# Side-chain requirements for a nanobody against bacterial ribosomal protein bS6

A protein surface where a helix runs beside an exposed β-strand poses a mixed chemical problem. A binder must cover nonpolar side chains while also providing partners for the charged groups and backbone atoms that it shields from water. The site considered here, on the bacterial small ribosomal subunit protein bS6, is such a surface. Every structure and binding effect described below is predicted by computation, with no input from experimental measurement.

Target sequence: MNECVKACPWEGVRTLAKRQYEAILILNPNVTEEELGTVQERVLNQIAVRGGEVSRVDTWGRRRMFYPIKHSRDGHYVICHFVADAPAIKLIENNWRITDGLLRHLVVRLGDA

Starting nanobody (VHH) sequence: QVQLVETGGGLVQPGGSLRLSCTASGFTLEYRTMNWVRQAPGKGLEWLSGISGFKGTASYADSVKGRFTISRDNAKNTLYLQMNSLQPDDTAVYFCARSNSLLATPDLGEFDYWGQGTQVTVSS

This is the structural model for those sequences.
């Protein structure tokens, strides 16, 4: 019996179950199309560098927000589906909170991957 | 499980053309930066071209710029390298490789998955 596998003190060695997530990402719409694409790429990159796997990106485009954010009444809505370890979500969201051009994010767990 | 499988290599005469394919499985190719790298006999790895994740912005090494074209077909989850005006110096094993990010970089140390490679031989 391998005692280290059962009782390893460093939790990061265990195999973590991947989970399916949906992110609703609201980008600053008051930029050029080129800048919008660059911000979108940067936001998605935060998922990749944390070991997440993006499977689908739906661009809903410019829409009115329930609440204006940072002097904008509209947002550019992007819906992203991805798979990631549950601990990675907090890290991804922390990076998103400080990302210029990302007005709001909402992450919902869809299920087991 | 992530896999990359190159096809399309072979023997071609100088001045000829080949199109290499790299079929990806286990991930969505569109949302990762993809690269072509080659290794000539007795030489090290040489980065040739990359296409960024999402935007699909292509970049090229000076040695192949104007002759090679990287592209992808996201519906087929497949990466391509069109090689024109081939010369004997282009003889090598060609690999496709996935970056750990969506941003293009010629830094081979950032590639986390590699295909098995496909041989291209340019000879009379």
């Amino acid at each position: 019996m391998n005692e280290c596998v059962k009782a390893c003190p460093w939790e990061g060695v265990r195999t973590l179950a991947k989970r399916q997530y949906e992110a609703i990402l609201i980008l600053n719409p008051n930029v050029t199309e080129e800048e919008l694409g660059t911000v979108q790429e940067r936001v998605l990159n935060q998922i990749a560098v944390r070991g997440g796997e993006v499977s689908r990106v739906d661009t809903w485009g410019r829409r009115r927000m329930f609440y204006p954010i940072k002097h904008s009444r509209d947002g550019h809505y992007v819906i992203c589906h991805f798979v990631a370890d549950a601990p990675a979500i907090k890290l991804i969201e922390n990076n998103w909170r400080i990302t210029d051009g990302l007005l709001r994010h909402l992450v919902v767990r869809l299920g087991d991957a | 499980q992530v896999q990359l499988v190159e096809t399309g290599g072979g023997l071609v005469q100088p001045g000829g053309s080949l199109r290499l394919s790299c079929t990806a499985s286990g991930f969505t190719l569109e949302y990762r930066t993809m690269n072509w790298v080659r290794q000539a006999p007795g030489k090290g790895l040489e980065w040739l071209s990359g296409i960024s994740g999402f935007k699909g912005t292509a970049s090229y090494a000076d040695s192949v710029k104007g002759r090679f074209t990287i592209s992808r077909d996201n519906a087929k989850n497949t990466l391509y390298l069109q090689m024109n005006s081939l010369q004997p110096d282009d003889t090598a094993v060609y690999f496709c490789a996935r970056s750990n990010s969506l941003l293009a970089t010629p830094d081979l140390g950032e590639f986390d998955y590699w295909g098995q490679g496909t041989q291209v031989t340019v000879s009379s």

Residues are numbered sequentially along each chain, without an antibody numbering scheme. In the starting model, Tyr31 of binder CDR1 lies along the target strand from Val54 to Val57, while binder Arg32 and Arg98 pair with target Glu53. Phe54 and Lys55 of CDR2, with Leu102 and Leu103 of CDR3, cover the target helix. All substitutions are in the binder, and each candidate is compared with the parent sequence, meaning the best design up to that point.

(1) Phe27→His with Leu103→Lys is predicted to bind far worse. In the parent sequence, Phe27 only grazes target Glu53, whereas Leu103 rests against target Glu41 and Asn45. The candidate cannot be placed reliably on the target. Losing nonpolar cover over the helix may outweigh any attraction between lysine and glutamate, but the effects of the two substitutions cannot be separated.

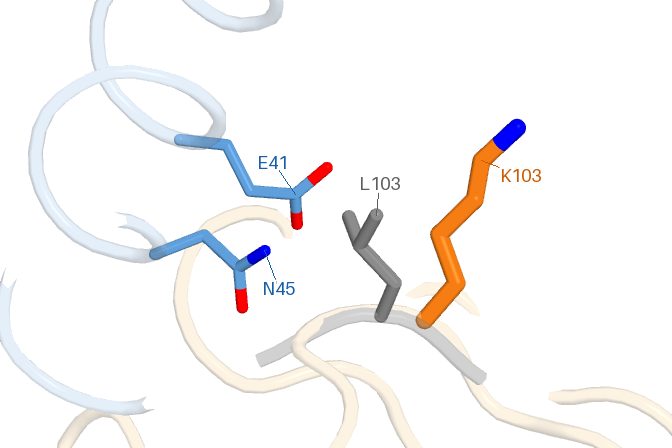
Leu103→Lys near target Glu41 and Asn45, overlaid on the parent pose, with the old side chain gray, the new one orange and target residues blue. Only one of the repeated predictions is pictured each time, with dashes for its possible hydrogen bonds; a bond that most other predictions lack is treated as absent in the text.

(2) Phe54→Leu is expected to reduce affinity. The phenyl ring spans target Gln40, Leu44 and Val57, but leucine reaches only Gln40, and binder Ser52 loses its hydrogen bond to target Glu41. The smaller side chain probably leaves the nonpolar patch between helix and strand underfilled.

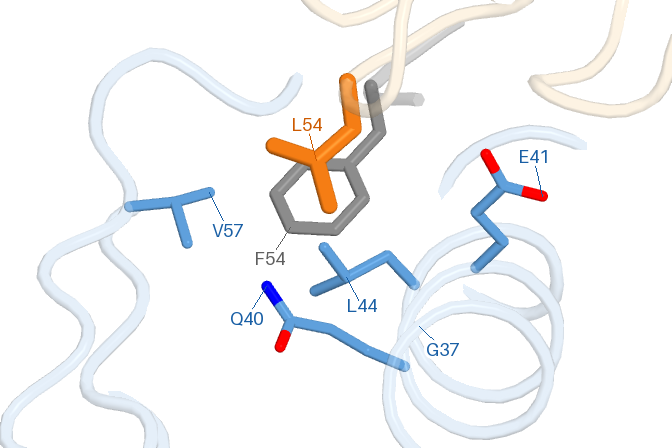
Phe54→Leu with target Gly37, Gln40, Glu41, Leu44 and Val57.

(3) Phe54→Trp is predicted to improve binding greatly. The indole keeps target Gln40 and Leu44, gives up Val57 and extends over Gly37 and Glu41. A broad ring plausibly suits the flat surface that glycine leaves on a helix. Binder Lys55 also gains a salt bridge to target Glu41, and binder Arg32 a hydrogen bond to the backbone of target Ala48, although the Ser52 bond is again lost. This candidate becomes the parent sequence.

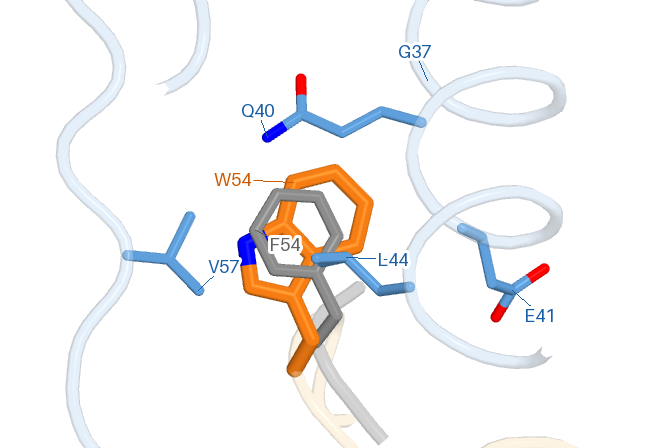
Phe54→Trp with target Gly37, Gln40, Glu41, Leu44 and Val57.

(4) Asn100→Leu, in CDR3, is expected to hurt binding severely. Both residues merely brush target Ala48 and Val49, so leucine adds no real packing. Meanwhile, binder Trp54 exchanges target Gly37 and Gln40 for Val57, and binder Arg32 loses its hydrogen bond to target Ala48. The penalty may therefore come from a shift in how the nanobody sits.

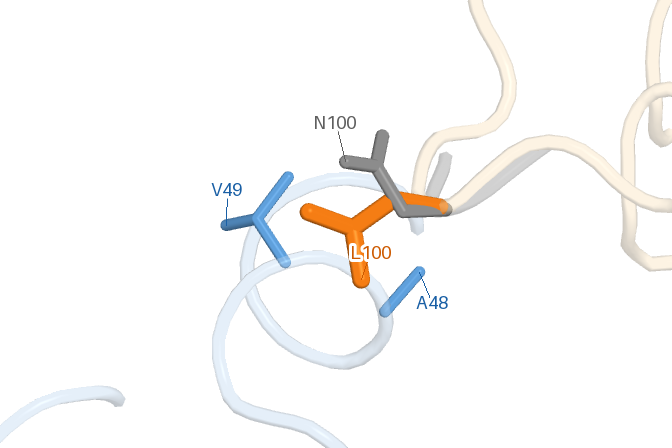
Asn100→Leu beside target Ala48 and Val49.

(5) With Thr28→Leu, the nanobody is predicted to bind worse. Threonine skims target Val54 and Ser55, while leucine settles against Ser55. However, binder Tyr31 loses target Ser55 and Arg56, and binder Trp54 trades target Gly37 for Val57. The new contact appears to displace more useful ones.

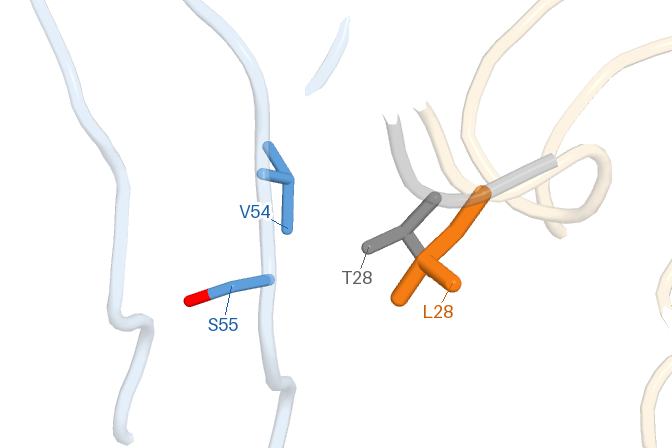
Thr28→Leu beside target Val54 and Ser55.

(6) Combining Phe27→His with Arg32→Phe is predicted to impair binding sharply. Phe27 is peripheral, but Arg32 lies against target Ala48, hydrogen-bonds to the backbones of Ala48 and Gly52, and forms a salt bridge with Glu53. Phenylalanine can supply none of these polar interactions, which may explain why no dependable complex emerges, although His27 could also contribute.

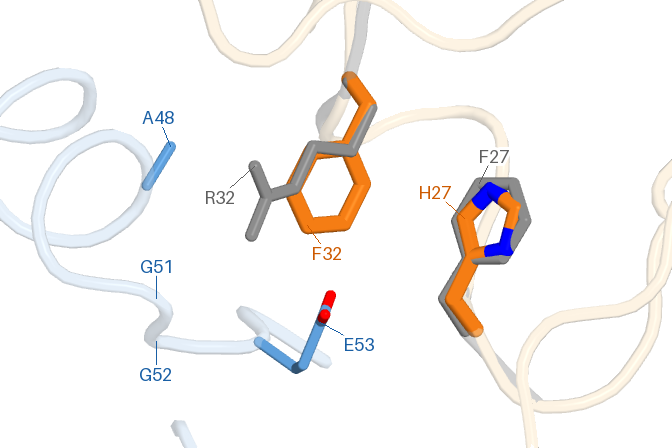
Arg32→Phe and Phe27→His overlaid on the parent pose, with target Ala48, Gly51, Gly52 and Glu53.

(7) Arg32→Val alone is expected to reduce affinity greatly. The binding orientation again becomes uncertain, and here the effect belongs to position 32. Short and uncharged, valine presumably cannot replace a guanidinium group that serves both target Glu53 and the backbone carbonyls at the end of the helix.

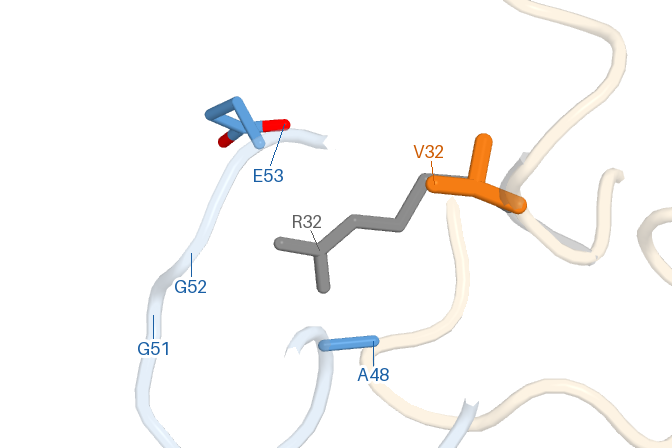
Arg32→Val overlaid on the parent pose, with target Ala48, Gly51, Gly52 and Glu53.

(8) The candidate carrying Trp54→Leu and Asn100→Pro is predicted to bind much worse. It removes the indole from target Gly37, Gln40, Glu41 and Leu44, and puts proline where asparagine lightly meets target Ala48 and Val49. Its new contacts cannot be assigned with confidence. Reduced packing would agree with candidate 2, and proline may also distort CDR3.

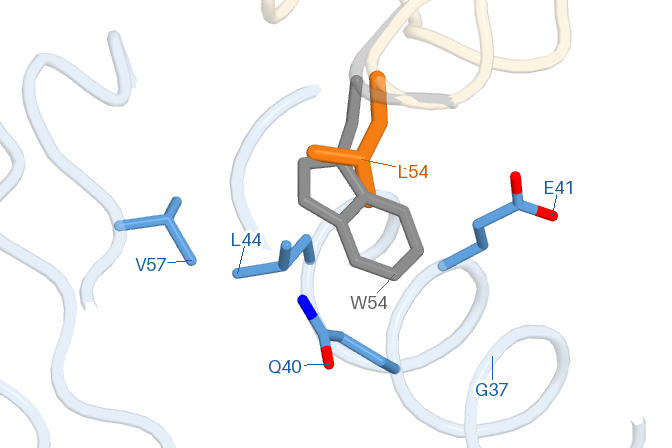
Trp54→Leu with target Gly37, Gln40, Glu41, Leu44 and Val57.

(9) Thr33→Ala with Ala58→Ile is expected to enhance affinity. Neither position touches the target consistently, before or after. Binder Arg32 even loses its hydrogen bond to target Ala48, and binder Lys55 its salt bridge to target Glu41, so the contacts do not explain the gain. Both substitutions enter the parent sequence.

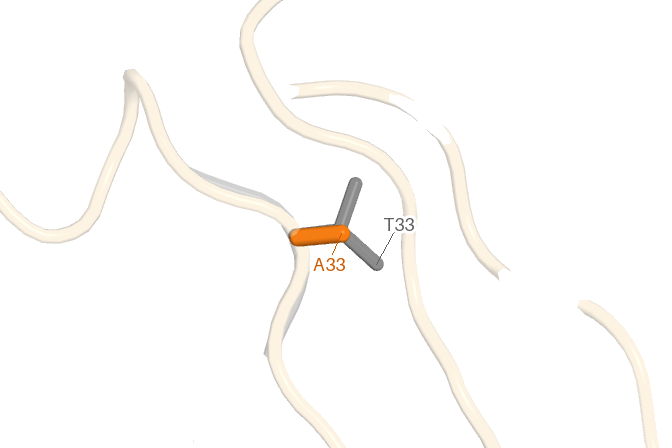
Thr33→Ala, with no target residue close enough to be drawn.

(10) Tyr31→Val together with Arg32→Tyr is predicted to impair binding severely. In the parent sequence, Tyr31 covers target Val54 through Val57 and hydrogen-bonds to the Val57 backbone, while Arg32 engages target Ala48, Gly52 and Glu53. The candidate has no well-defined placement, suggesting that a tyrosine moved one position along cannot make up for these interactions.

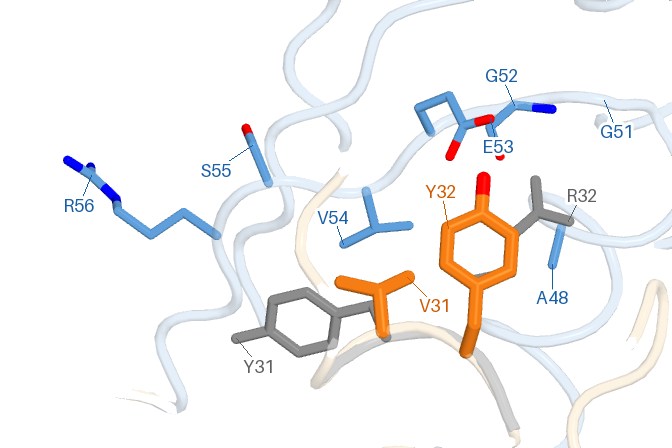
Tyr31→Val and Arg32→Tyr overlaid on the parent pose, with target Ala48 and Gly51 through Arg56.

(11) Pairing Tyr31→Val with Arg32→Val is expected to hurt binding greatly. The ring along the target strand and the charge facing target Glu53 both disappear, and the modelled complex is unreliable. Because Arg32→Val is already damaging alone, the separate cost of losing Tyr31 remains unknown.

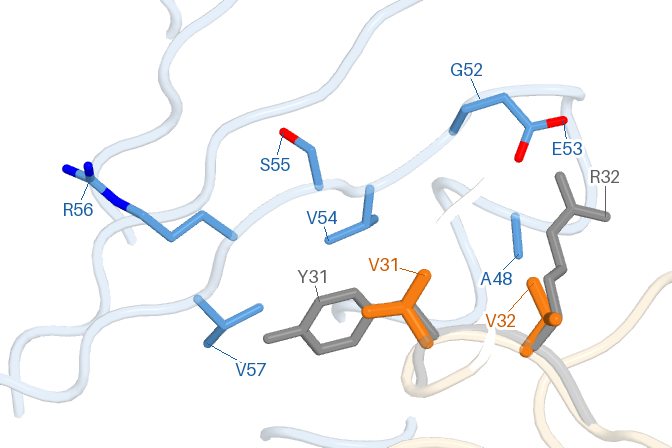
Tyr31→Val and Arg32→Val overlaid on the parent pose, with target Ala48 and Gly52 through Val57.

(12) With Lys55→Glu and Leu103→Ile, the nanobody is predicted to bind far worse. Lys55 ordinarily lies against target Gly37 and Glu41, and Leu103 against target Glu41 and Asn45. No trustworthy arrangement is found for the candidate. The new glutamate may be repelled by Glu41, and β-branched isoleucine may fit the helix poorly, but neither change is examined alone.

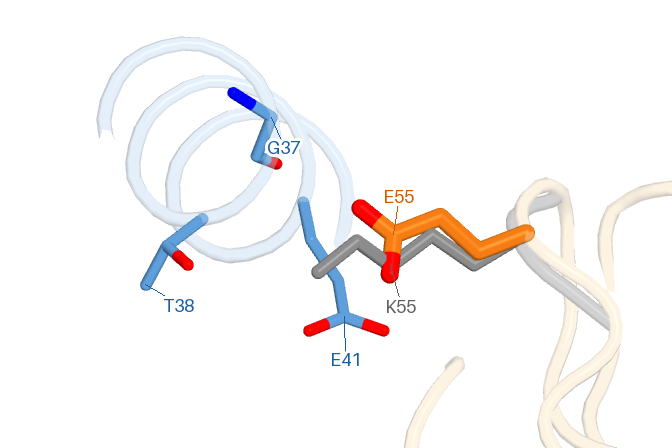
Lys55→Glu overlaid on the parent pose, with target Gly37, Thr38 and Glu41.

(13) Ala104→Ile with Gly109→Ser is predicted to bind better. Neither the old nor the new residues make lasting contact with the target, and the interface contacts are unchanged. An effect on the shape or flexibility of CDR3 is possible, though conjectural. The pair is carried forward in the parent sequence.

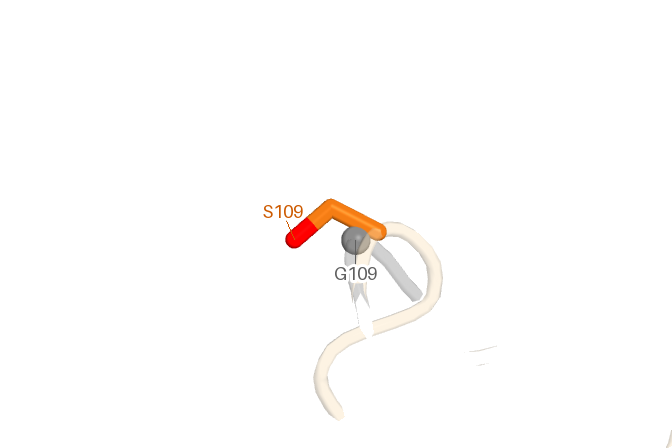
Gly109→Ser, with no target residue near enough to be shown.

(14) Arg32→Phe with Ser101→Phe is expected to reduce affinity sharply. The arginine's bonds to target Gly52 and Glu53 are forfeited, and a bulky ring replaces a serine that just reaches target Asn45, Ala48 and Val49. The resulting geometry is uncertain. Loss of the arginine could suffice as an explanation, with crowding at position 101 a possible addition.

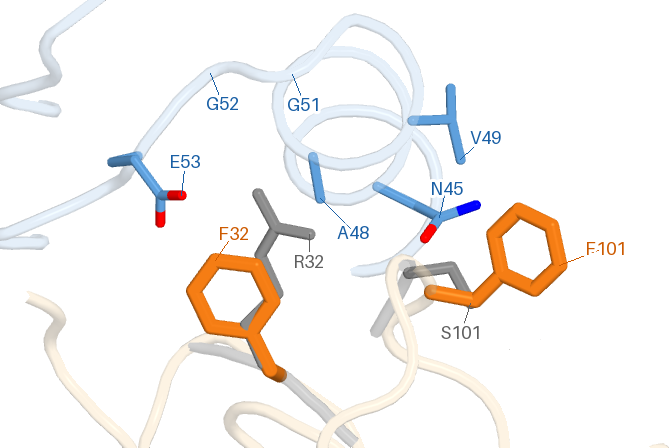
Arg32→Phe and Ser101→Phe overlaid on the parent pose, with target Asn45, Ala48, Val49 and Gly51 through Glu53.

(15) Trp54→Leu with Pro106→Asp is predicted to impair binding greatly. Of the indole's contacts, leucine retains only target Gln40, and binder Lys55 loses target Gly37. Position 106 has no persistent target contact as either residue. The shrunken footprint echoes candidate 2, although replacing proline may also alter CDR3.

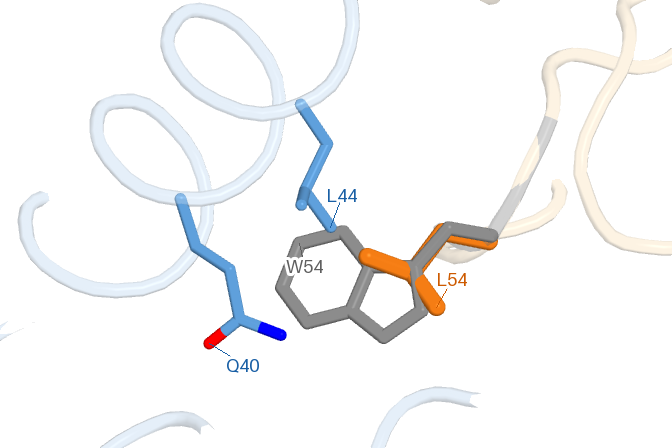
Trp54→Leu with target Gln40 and Leu44, the parent binder overlaid on the candidate's pose.

(16) Ser101→Ile is predicted to bind much worse. Like serine, isoleucine makes only glancing contact with target Asn45, Ala48 and Val49. Binder Ser52 regains its hydrogen bond to target Glu41, but packing is lost between binder Arg32 and target Ala48, and between binder Lys55 and target Gly37. The added bulk may unsettle the neighbouring loops.

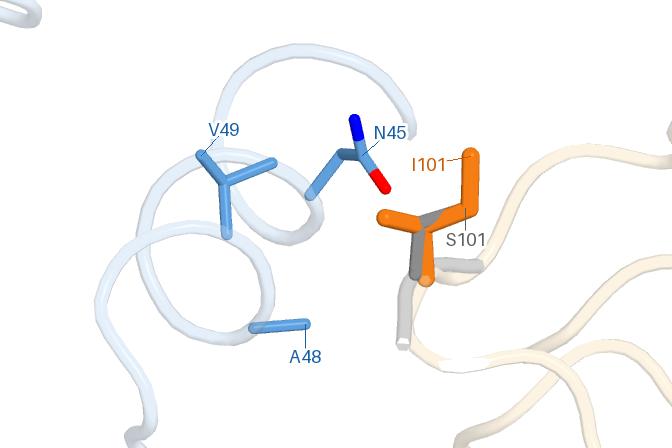
Ser101→Ile beside target Asn45, Ala48 and Val49.

The best design overall is candidate 13, which differs from the start by Thr33→Ala, Phe54→Trp, Ala58→Ile, Ala104→Ile and Gly109→Ser. It is predicted to bind far better than the starting nanobody, and its interface is modelled with confidence.

Final sequence: QVQLVETGGGLVQPGGSLRLSCTASGFTLEYRAMNWVRQAPGKGLEWLSGISGWKGTISYADSVKGRFTISRDNAKNTLYLQMNSLQPDDTAVYFCARSNSLLITPDLSEFDYWGQGTQVTVSS

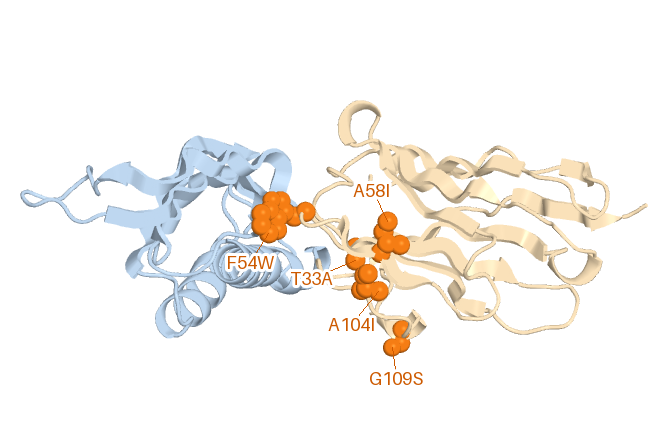
The whole final complex, with the target pale blue, the binder pale orange and the side chains that differ from the start as orange spheres.

The predictions favor a binder that covers the target helix and meets the polar groups beside it. The clearest preferences are a large aromatic residue at binder position 54, where tryptophan outranks phenylalanine and phenylalanine outranks leucine, and arginine at position 32, facing target Glu53 and the Gly52 backbone. Binder Tyr31 along the strand, with Lys55 and Leu103 around target Glu41, also appears worth keeping, although these residues are changed only in pairs. Binder Arg98, paired with target Glu53, and Leu102, against target Leu44 and Asn45, complete the modelled interface but are never varied.

The predictions argue against shrinking binder position 54, removing the arginine at 32 and, less certainly, placing an acid at 55. They also favor the small polar residues Thr28, Asn100 and Ser101 at the binder's rim, where the larger aliphatic replacements coincide with lost contacts elsewhere. Away from the contact surface, Ala33 with Ile58 and Ile104 with Ser109 are expected to help as pairs, for reasons that the contacts leave open.